Biochemist: A histidine, the first of three in a row, stands out at this site on CutA, a divalent-cation tolerance protein from Pseudomonadota.

The target is: MSSYSIIYTTLDEKDEAKKLAKHLVENKFAACVNMHKKVTSFYMWEGELKEEKEIVLLVKTRTDMVEKVMFEIKHHHPYDIPALYSFSIDKGDTQYLSWVDQQLI

The starting antibody Fv is: VH: QVQLVQSGAEMKKPGASVKVSCKASGYTFTDYLIHWVRQAPGQGLEWMGWIFPDNGNTNYAQKFQDWVTMTRDTSINTAYMELRLRSDDTAVYYCARGLSRDYPFTLGDWGQGTLVTVSS VL: DIQMTQSPSFLSASVGDRVTITCRASQGKRQLAAWYQQKPGKAPKLLIYANSKLQRGVPSRFGGSGSGTEFTLTISSLQPEDFATYYCQQRKKSTATFGPGTKVEIK

Structure prediction before any mutation:
Amino acid sequence: MSSYSIIYTTLDEKDEAKKLAKHLVENKFAACVNMHKKVTSFYMWEGELKEEKEIVLLVKTRTDMVEKVMFEIKHHHPYDIPALYSFSIDKGDTQYLSWVDQQLI
Amino acid sequence: QVQLVQSGAEMKKPGASVKVSCKASGYTFTDYLIHWVRQAPGQGLEWMGWIFPDNGNTNYAQKFQDWVTMTRDTSINTAYMELRLRSDDTAVYYCARGLSRDYPFTLGDWGQGTLVTVSS
Amino acid sequence: DIQMTQSPSFLSASVGDRVTITCRASQGKRQLAAWYQQKPGKAPKLLIYANSKLQRGVPSRFGGSGSGTEFTLTISSLQPEDFATYYCQQRKKSTATFGPGTKVEIK
């Protein structure tokens, strides 16, 4: 397991997703944020099946920053219950991960 | 035990500014949002904005965007709200901390309030 | 843009009564409500968060329910110390909005 992680979250508005992505990179919470548009989410809410279009953000950071970055996302996020969790990067290219570390606080 | 202790009452004229302090204790000051909420006499609660003490980022209600400045001093665990006053800004001003990192917009702990009176 | 209303705006009740206060938001999507109690001259006190979760130290006679755009606060058996003003609150993005309040007075 490397010392690096990807944080996953979803939003429904492009402008909010761009704003959050820029915030995380500019303030050195993330080295890179990928924005994946036109994702369709299916889930049950209040007894109804919902089908909604969302945007996925993949946030690249160090594992020791995950808790700090998750809170940064949480209080900038438009939802009270956002999808928000992380995956550990098992293996990555050494030069790329070194670059990731250099972009962070 | 979480405590938020605010500065004392102020009497001001229209056009002056007021800077209310909110000293935090009993928790890690940089881990939680501080919100400011005001209440005019006989009126309801009005949310003004928040500051995140870790980095100083703020977000203000649109009504206050050009009138309020929220700052903090992490060396003394103190948040500040500075407001350029108009005659209708008489109110009690509260600071409050987010309940937890999971519920940063739920206001779990409140200061005692600071009365700001604006009279001409 | 969230607009919030509370009903009733004023309530006269006797000790032991069951009291229900309703809060409505003009819109709501994956948002949670909170409820606060305020007595004259005092700071507000959190009662309920996340629609229905009871804050520590709050008596079990207080309950919260609802979802979407409609939320309720219930006091199952009103006590003398419960005469106060009650506010609901909802988040919109990185901002917050309080309802206008419901004053509960002794009959």

How do they meet?

Structural biologist: Every structure and outcome here is a computed prediction, and none is an experimental measurement. Numbering is sequential along each chain, and residues not marked VH or VL are the target's. That histidine, His75, nestles among VH Leu33, Trp50, Phe52, Pro104 and Phe105, while basic VL side chains reach toward acidic target residues.

Biochemist: What happens with proline in place of VH Asp102 and glycine in place of VL Leu32?

Structural biologist: The mutant badly underperforms the start in silico, with no reliable pose. VH Asp102 makes a backbone hydrogen bond to Lys74, which proline might disturb, and glycine cannot cover Asp80 and Ile81 as leucine does.

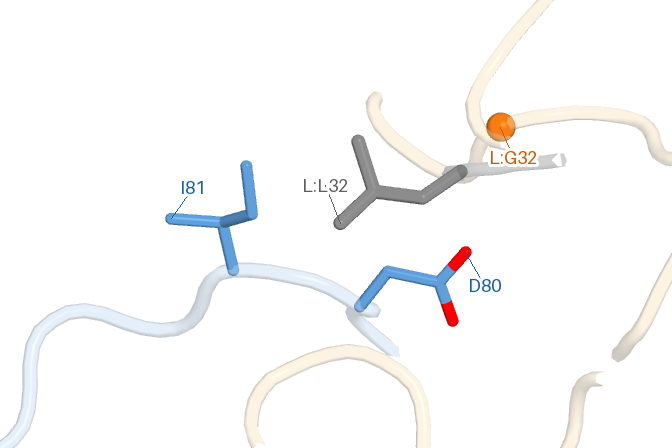
Glycine in place of VL Leu32 near Asp80 and Ile81, with the old side chain gray, the new orange and target residues blue. The close-ups each come from a single predicted structure, whose polar contacts are dashed; the description keeps to bonds found in a majority of the models.

Biochemist: And histidine in place of VH Asp31, with leucine in place of VL Arg30?

Structural biologist: Predicted affinity decreases sharply, and the placement is uncertain. VH Asp31 only grazes Phe71, but VL Arg30 pairs with Glu54 and rests on Tyr79, so losing it seems likelier to matter.

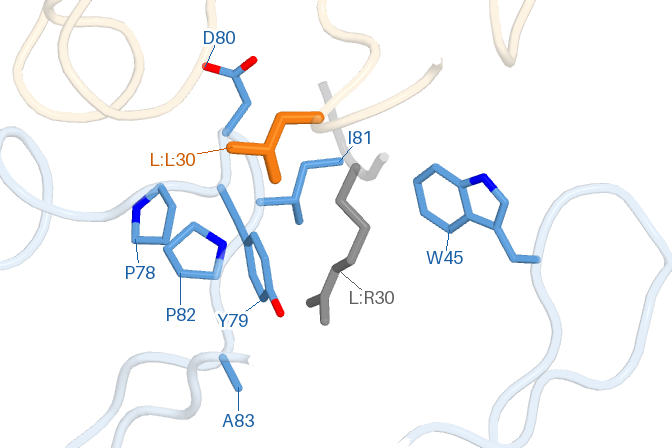
Leucine in place of VL Arg30, overlaid on the earlier pose near Tyr79 and Asp80.

Biochemist: Suppose leucine in place of VL Arg30 accompanies tyrosine in place of both VH Asn57 and VH Arg101?

Structural biologist: The modelled interaction gets much weaker, with no dependable pose. Leucine again removes the charge facing Glu54, though either tyrosine could contribute.

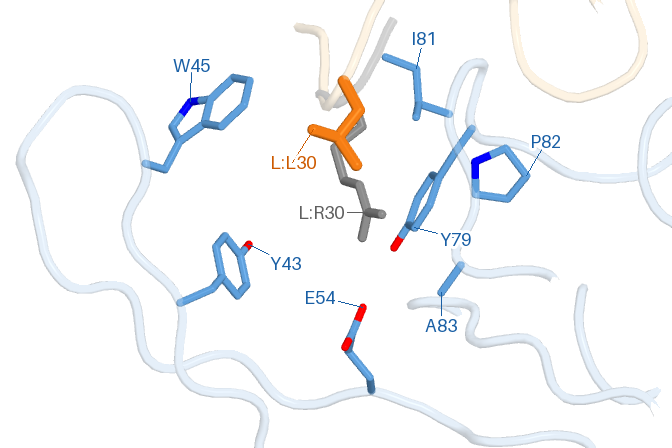
Leucine in place of VL Arg30, near Glu54 and Tyr79.

Biochemist: What about threonine in place of VH Leu33, and asparagine in place of both VH Asp54 and VL Gln31?

Structural biologist: That is predicted to diminish binding greatly, leaving the pose unresolved. The original residues pack against His75, pair with Lys68 and hydrogen-bond to the Pro78 backbone, respectively. Shortening or neutralizing them could cost any of these.

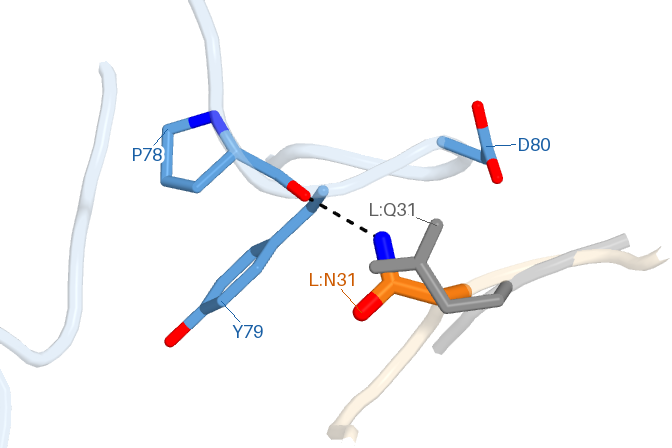
Asparagine in place of VL Gln31, near Pro78.

Biochemist: Take glutamate in place of VH Asn57, lysine in place of VL Gln31 and arginine in place of VL Lys93.

Structural biologist: This mutant outperforms the start in silico and becomes the baseline. Where asparagine hardly reached, VH Glu57 hydrogen-bonds to His23, His75 and His76, perhaps outweighing repulsion from Glu72. VL Lys31 loses the Pro78 backbone bond, and VL Arg93 keeps the Glu16 salt bridge but drops Glu13. The glutamate is a plausible contributor, though not isolated.

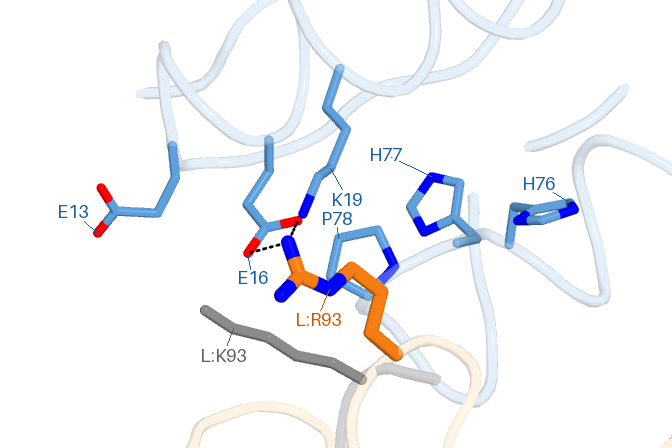
Arginine in place of VL Lys93, near Glu13, Glu16 and Pro78.

Biochemist: Within VL, how about lysine in place of Arg30, proline in place of Arg91 and leucine in place of Arg93?

Structural biologist: Predicted affinity decreases. VL Lys30 still pairs with Glu54, but VL Pro91 gives up the Asp80 salt bridge and bonds to the Lys74 and His77 backbone, while VL Leu93 leaves Glu16 and Pro78. Those losses probably count.

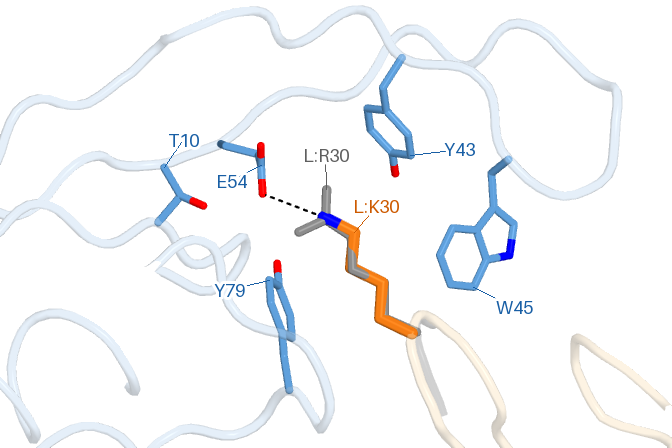
Lysine in place of VL Arg30, near Tyr43, Glu54 and Tyr79.

Biochemist: Glutamine in place of VH Phe105, with methionine in place of VL Leu32?

Structural biologist: It underperforms the baseline in silico. Methionine adds contact with Trp45, but glutamine trades packing on His75 for a bond to its backbone, and VL Ser94 loses its histidine bonds. His75 may prefer a nonpolar cover.

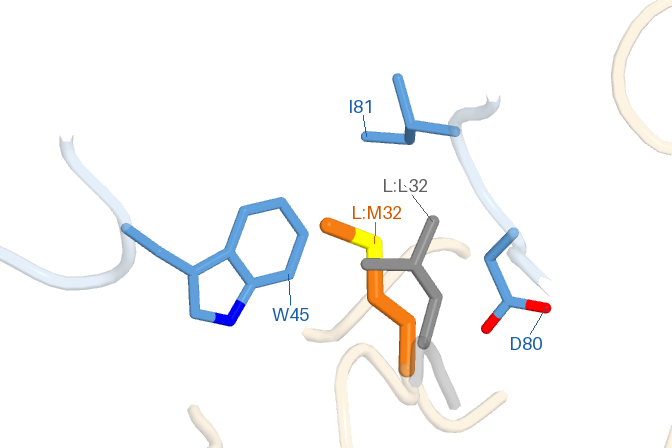
Methionine in place of VL Leu32, near Trp45, Asp80 and Ile81.

Biochemist: In VH, what of valine in place of Leu33, glutamate in place of Arg101 and leucine in place of Phe105?

Structural biologist: The modelled interaction gets far weaker, and no trustworthy pose emerges. All three originals lie against Phe71 or His75, so smaller replacements may loosen that patch.

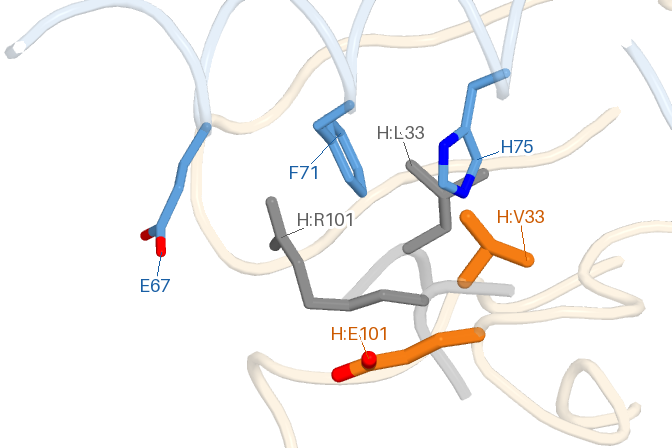
Glutamate in place of VH Arg101 and valine in place of VH Leu33, near Phe71 and His75.

Biochemist: And glycine in place of both VL Asn51 and VL Arg93?

Structural biologist: The pair is predicted to diminish binding. VL Asn51 merely brushes Glu46, so the likelier cost is the arginine's salt bridge to Glu16 and packing on Pro78.

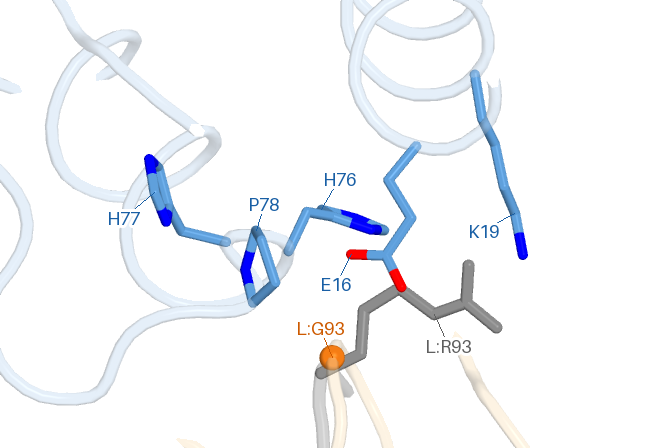
Glycine in place of VL Arg93, near Glu16 and Pro78.

Biochemist: How does serine in place of VH Arg101 fare, with lysine in place of VL Arg93?

Structural biologist: Predicted affinity decreases. Serine still meets Phe71 and lysine still pairs with Glu16. VL Ser94 loses its His76 bond, but the contacts offer little else to explain it.

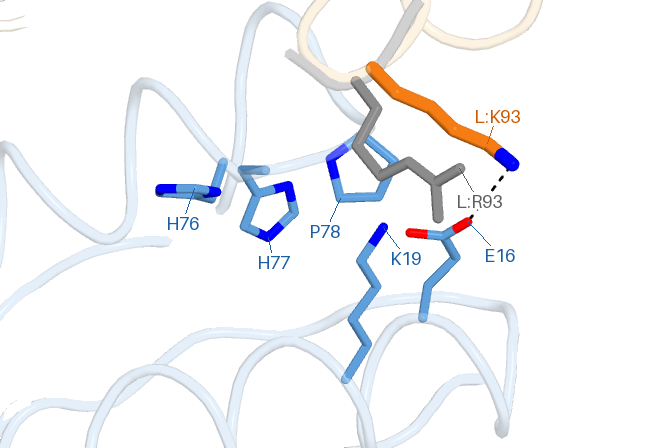
Lysine in place of VL Arg93, near Glu16 and Pro78.

Biochemist: In VL, consider isoleucine in place of Lys29, leucine in place of Arg30 and glutamine in place of Ser94.

Structural biologist: They underperform heavily in silico, without a credible pose. Hydrophobic side chains cannot form the salt bridges to Glu52 and Glu54, and glutamine may not fit where serine bonds to His75 and His76.

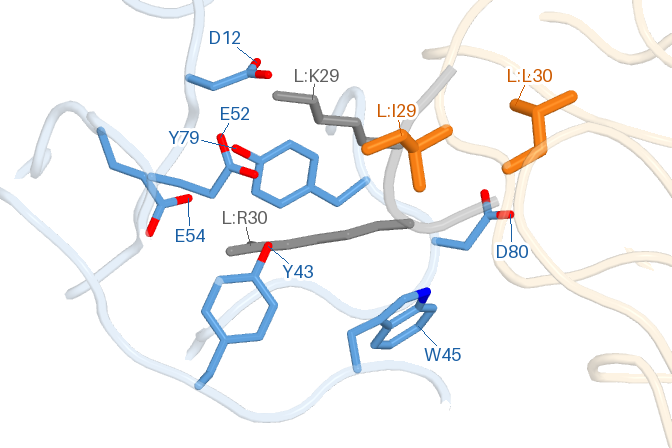
Leucine in place of VL Arg30 and isoleucine in place of VL Lys29, overlaid on the earlier pose near Glu52 and Glu54.

Biochemist: What about isoleucine in place of VL Leu32 and tyrosine in place of VL Ser94?

Structural biologist: The modelled interaction gets stronger, and both edits join the baseline. Isoleucine keeps leucine's contacts. Tyrosine gives up serine's bonds but hydrogen-bonds to Glu16 and lies against His76, His77 and Pro78, so its ring probably fills useful space. VL Lys31 also gains a salt bridge to Asp80.

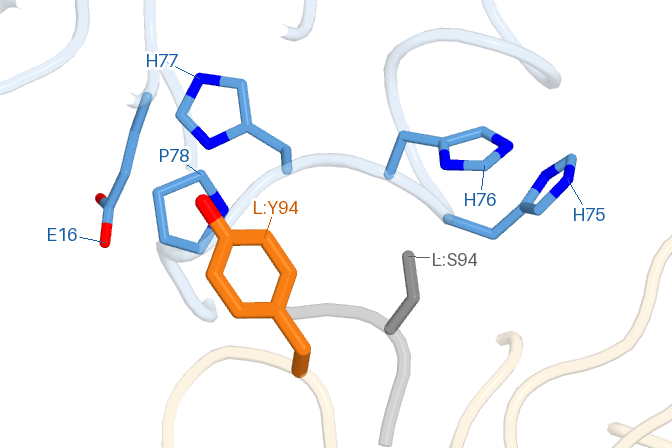
Tyrosine in place of VL Ser94, near Glu16, His76 and Pro78.

Biochemist: Lysine in place of VH Asp54, plus tryptophan in place of VH Arg101?

Structural biologist: Predicted affinity decreases steeply. The charge reversal ends the salt bridge with Lys68 and may repel it. Tryptophan stays against Phe71 but lacks arginine's bond to the Glu67 backbone.

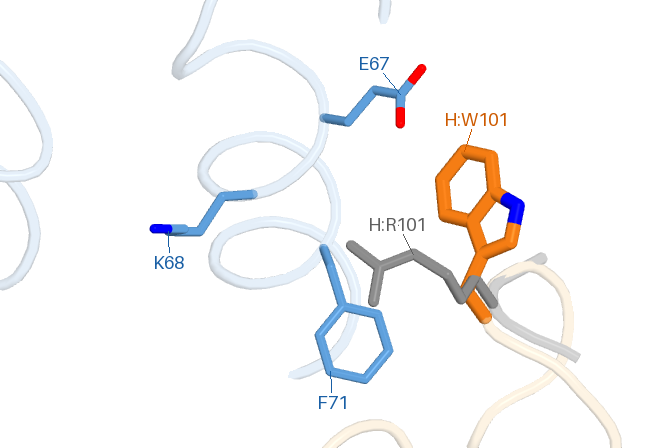
Tryptophan in place of VH Arg101, near Glu67 and Phe71.

Biochemist: And isoleucine in place of VL Arg30, with histidine in place of VL Ile32?

Structural biologist: This mutant is predicted to diminish binding substantially. Histidine preserves the Asp80 and Ile81 contacts, but VL Ile30 no longer reaches Trp45 or Tyr79, and VL Lys29 loses Glu52. That loop may need arginine's length.

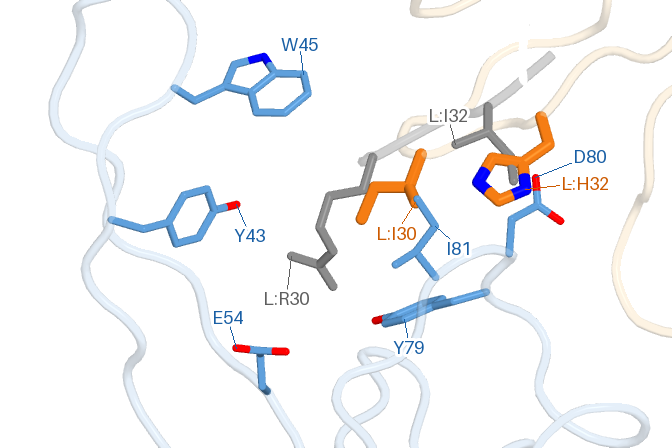
Isoleucine in place of VL Arg30 and histidine in place of VL Ile32, near Trp45, Tyr79 and Ile81.

Biochemist: Threonine in place of VH Leu33 and histidine in place of VL Tyr94?

Structural biologist: The modelled interaction gets much weaker, and the pose is in doubt. Threonine may cover Phe71 and His75 poorly, and histidine may fall short of Glu16.

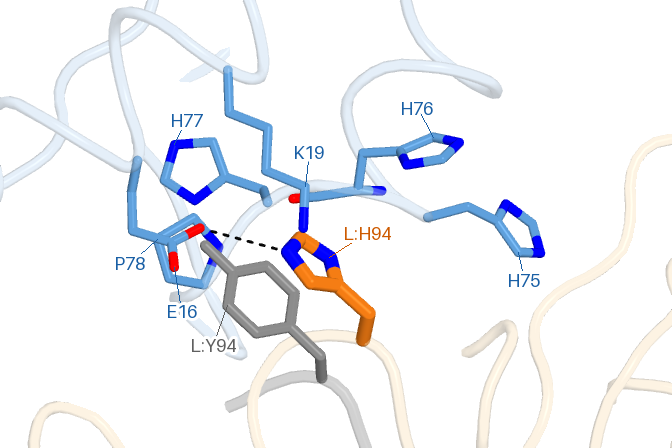
Histidine in place of VL Tyr94, near Glu16 and His76.

Biochemist: How about asparagine in place of VH Asp102 and serine in place of VL Lys29?

Structural biologist: The mutant underperforms severely in silico, with no convincing pose. Asparagine could keep the backbone bond to Lys74, whereas serine cannot form the Glu52 salt bridge, though either lost charge might matter.

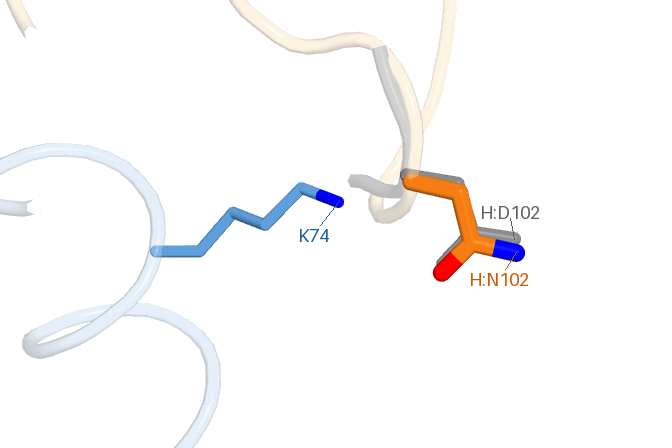
Asparagine in place of VH Asp102, overlaid on the earlier pose near Lys74.

Biochemist: Isoleucine in place of VH Asn55, with lysine in place of VL Arg91?

Structural biologist: Together they are predicted to boost binding, and the baseline takes both. Asparagine only skims Glu72, while isoleucine finds a hydrophobic partner in Phe29. Lysine gives up packing on Asp80 but adds Pro78 to its backbone partners His77 and Tyr79, whose carbonyls suit an ammonium group. Either edit could be responsible.

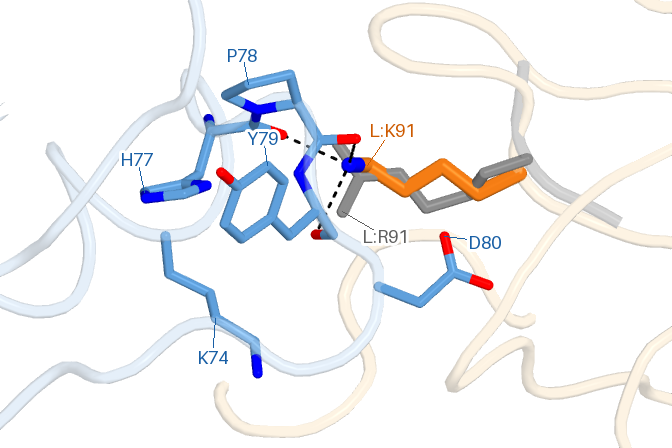
Lysine in place of VL Arg91, near His77, Pro78 and Tyr79.

Biochemist: In VL, what about glutamine in place of Lys31, leucine in place of Ile32 and serine in place of Tyr94?

Structural biologist: Predicted affinity decreases with these starting residues restored. Glutamine exchanges the Asp80 salt bridge for a Pro78 backbone bond, leucine matches isoleucine's contacts, and serine bonds to the His75 backbone but loses the ring's packing and Glu16 bond. That supports the trio without singling one out.

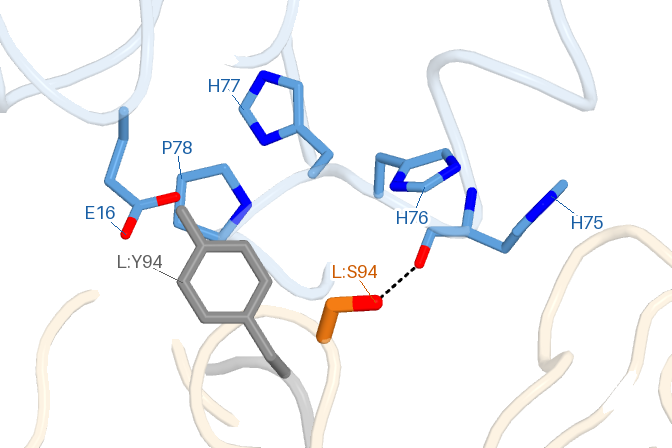
Serine in place of VL Tyr94, near Glu16, His75 and Pro78.

Biochemist: Which design comes out best overall?

Structural biologist: The baseline carrying VH Ile55 and Glu57 with VL Lys31, Ile32, Lys91, Arg93 and Tyr94. It far outperforms the start in silico, with moderate confidence in its interface.

Its sequence is: VH: QVQLVQSGAEMKKPGASVKVSCKASGYTFTDYLIHWVRQAPGQGLEWMGWIFPDIGETNYAQKFQDWVTMTRDTSINTAYMELRLRSDDTAVYYCARGLSRDYPFTLGDWGQGTLVTVSS VL: DIQMTQSPSFLSASVGDRVTITCRASQGKRKIAAWYQQKPGKAPKLLIYANSKLQRGVPSRFGGSGSGTEFTLTISSLQPEDFATYYCQQKKRYTATFGPGTKVEIK

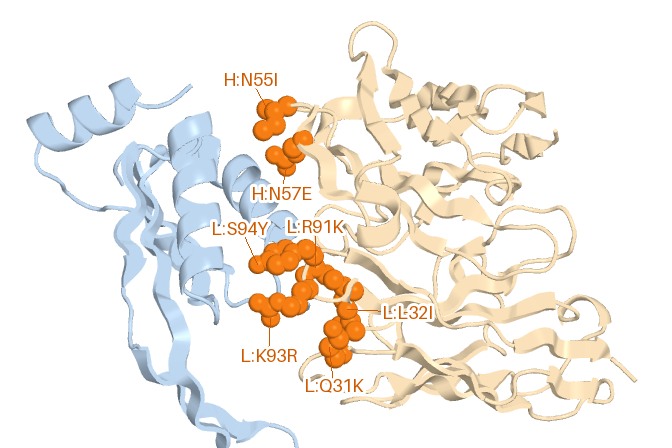
The final complex, target pale blue and binder pale orange, with side chains that differ from the start as orange spheres.

Biochemist: So what does this target want?

Structural biologist: Edits always come in groups, so single preferences are inferences. The predictions favor bulky nonpolar residues at VH 33, 50, 52 and 105 around His75, and isoleucine at VH 55 against Phe29. They favor acids at VH 54 for Lys68 and VH 57 for the histidines, with arginine at VH 101 along Phe71.

In VL, they favor long basic side chains at 29, 30, 31, 91 and 93, facing Glu52, Trp45, Asp80, the His77 to Tyr79 backbone and Glu16, respectively. Isoleucine suits VL 32 over Ile81, and tyrosine suits VL 94 beside Pro78. They disfavor shrinking the cover over His75, reversing the charge opposite Lys68, and putting short or hydrophobic residues at VL 29, 30 or 93.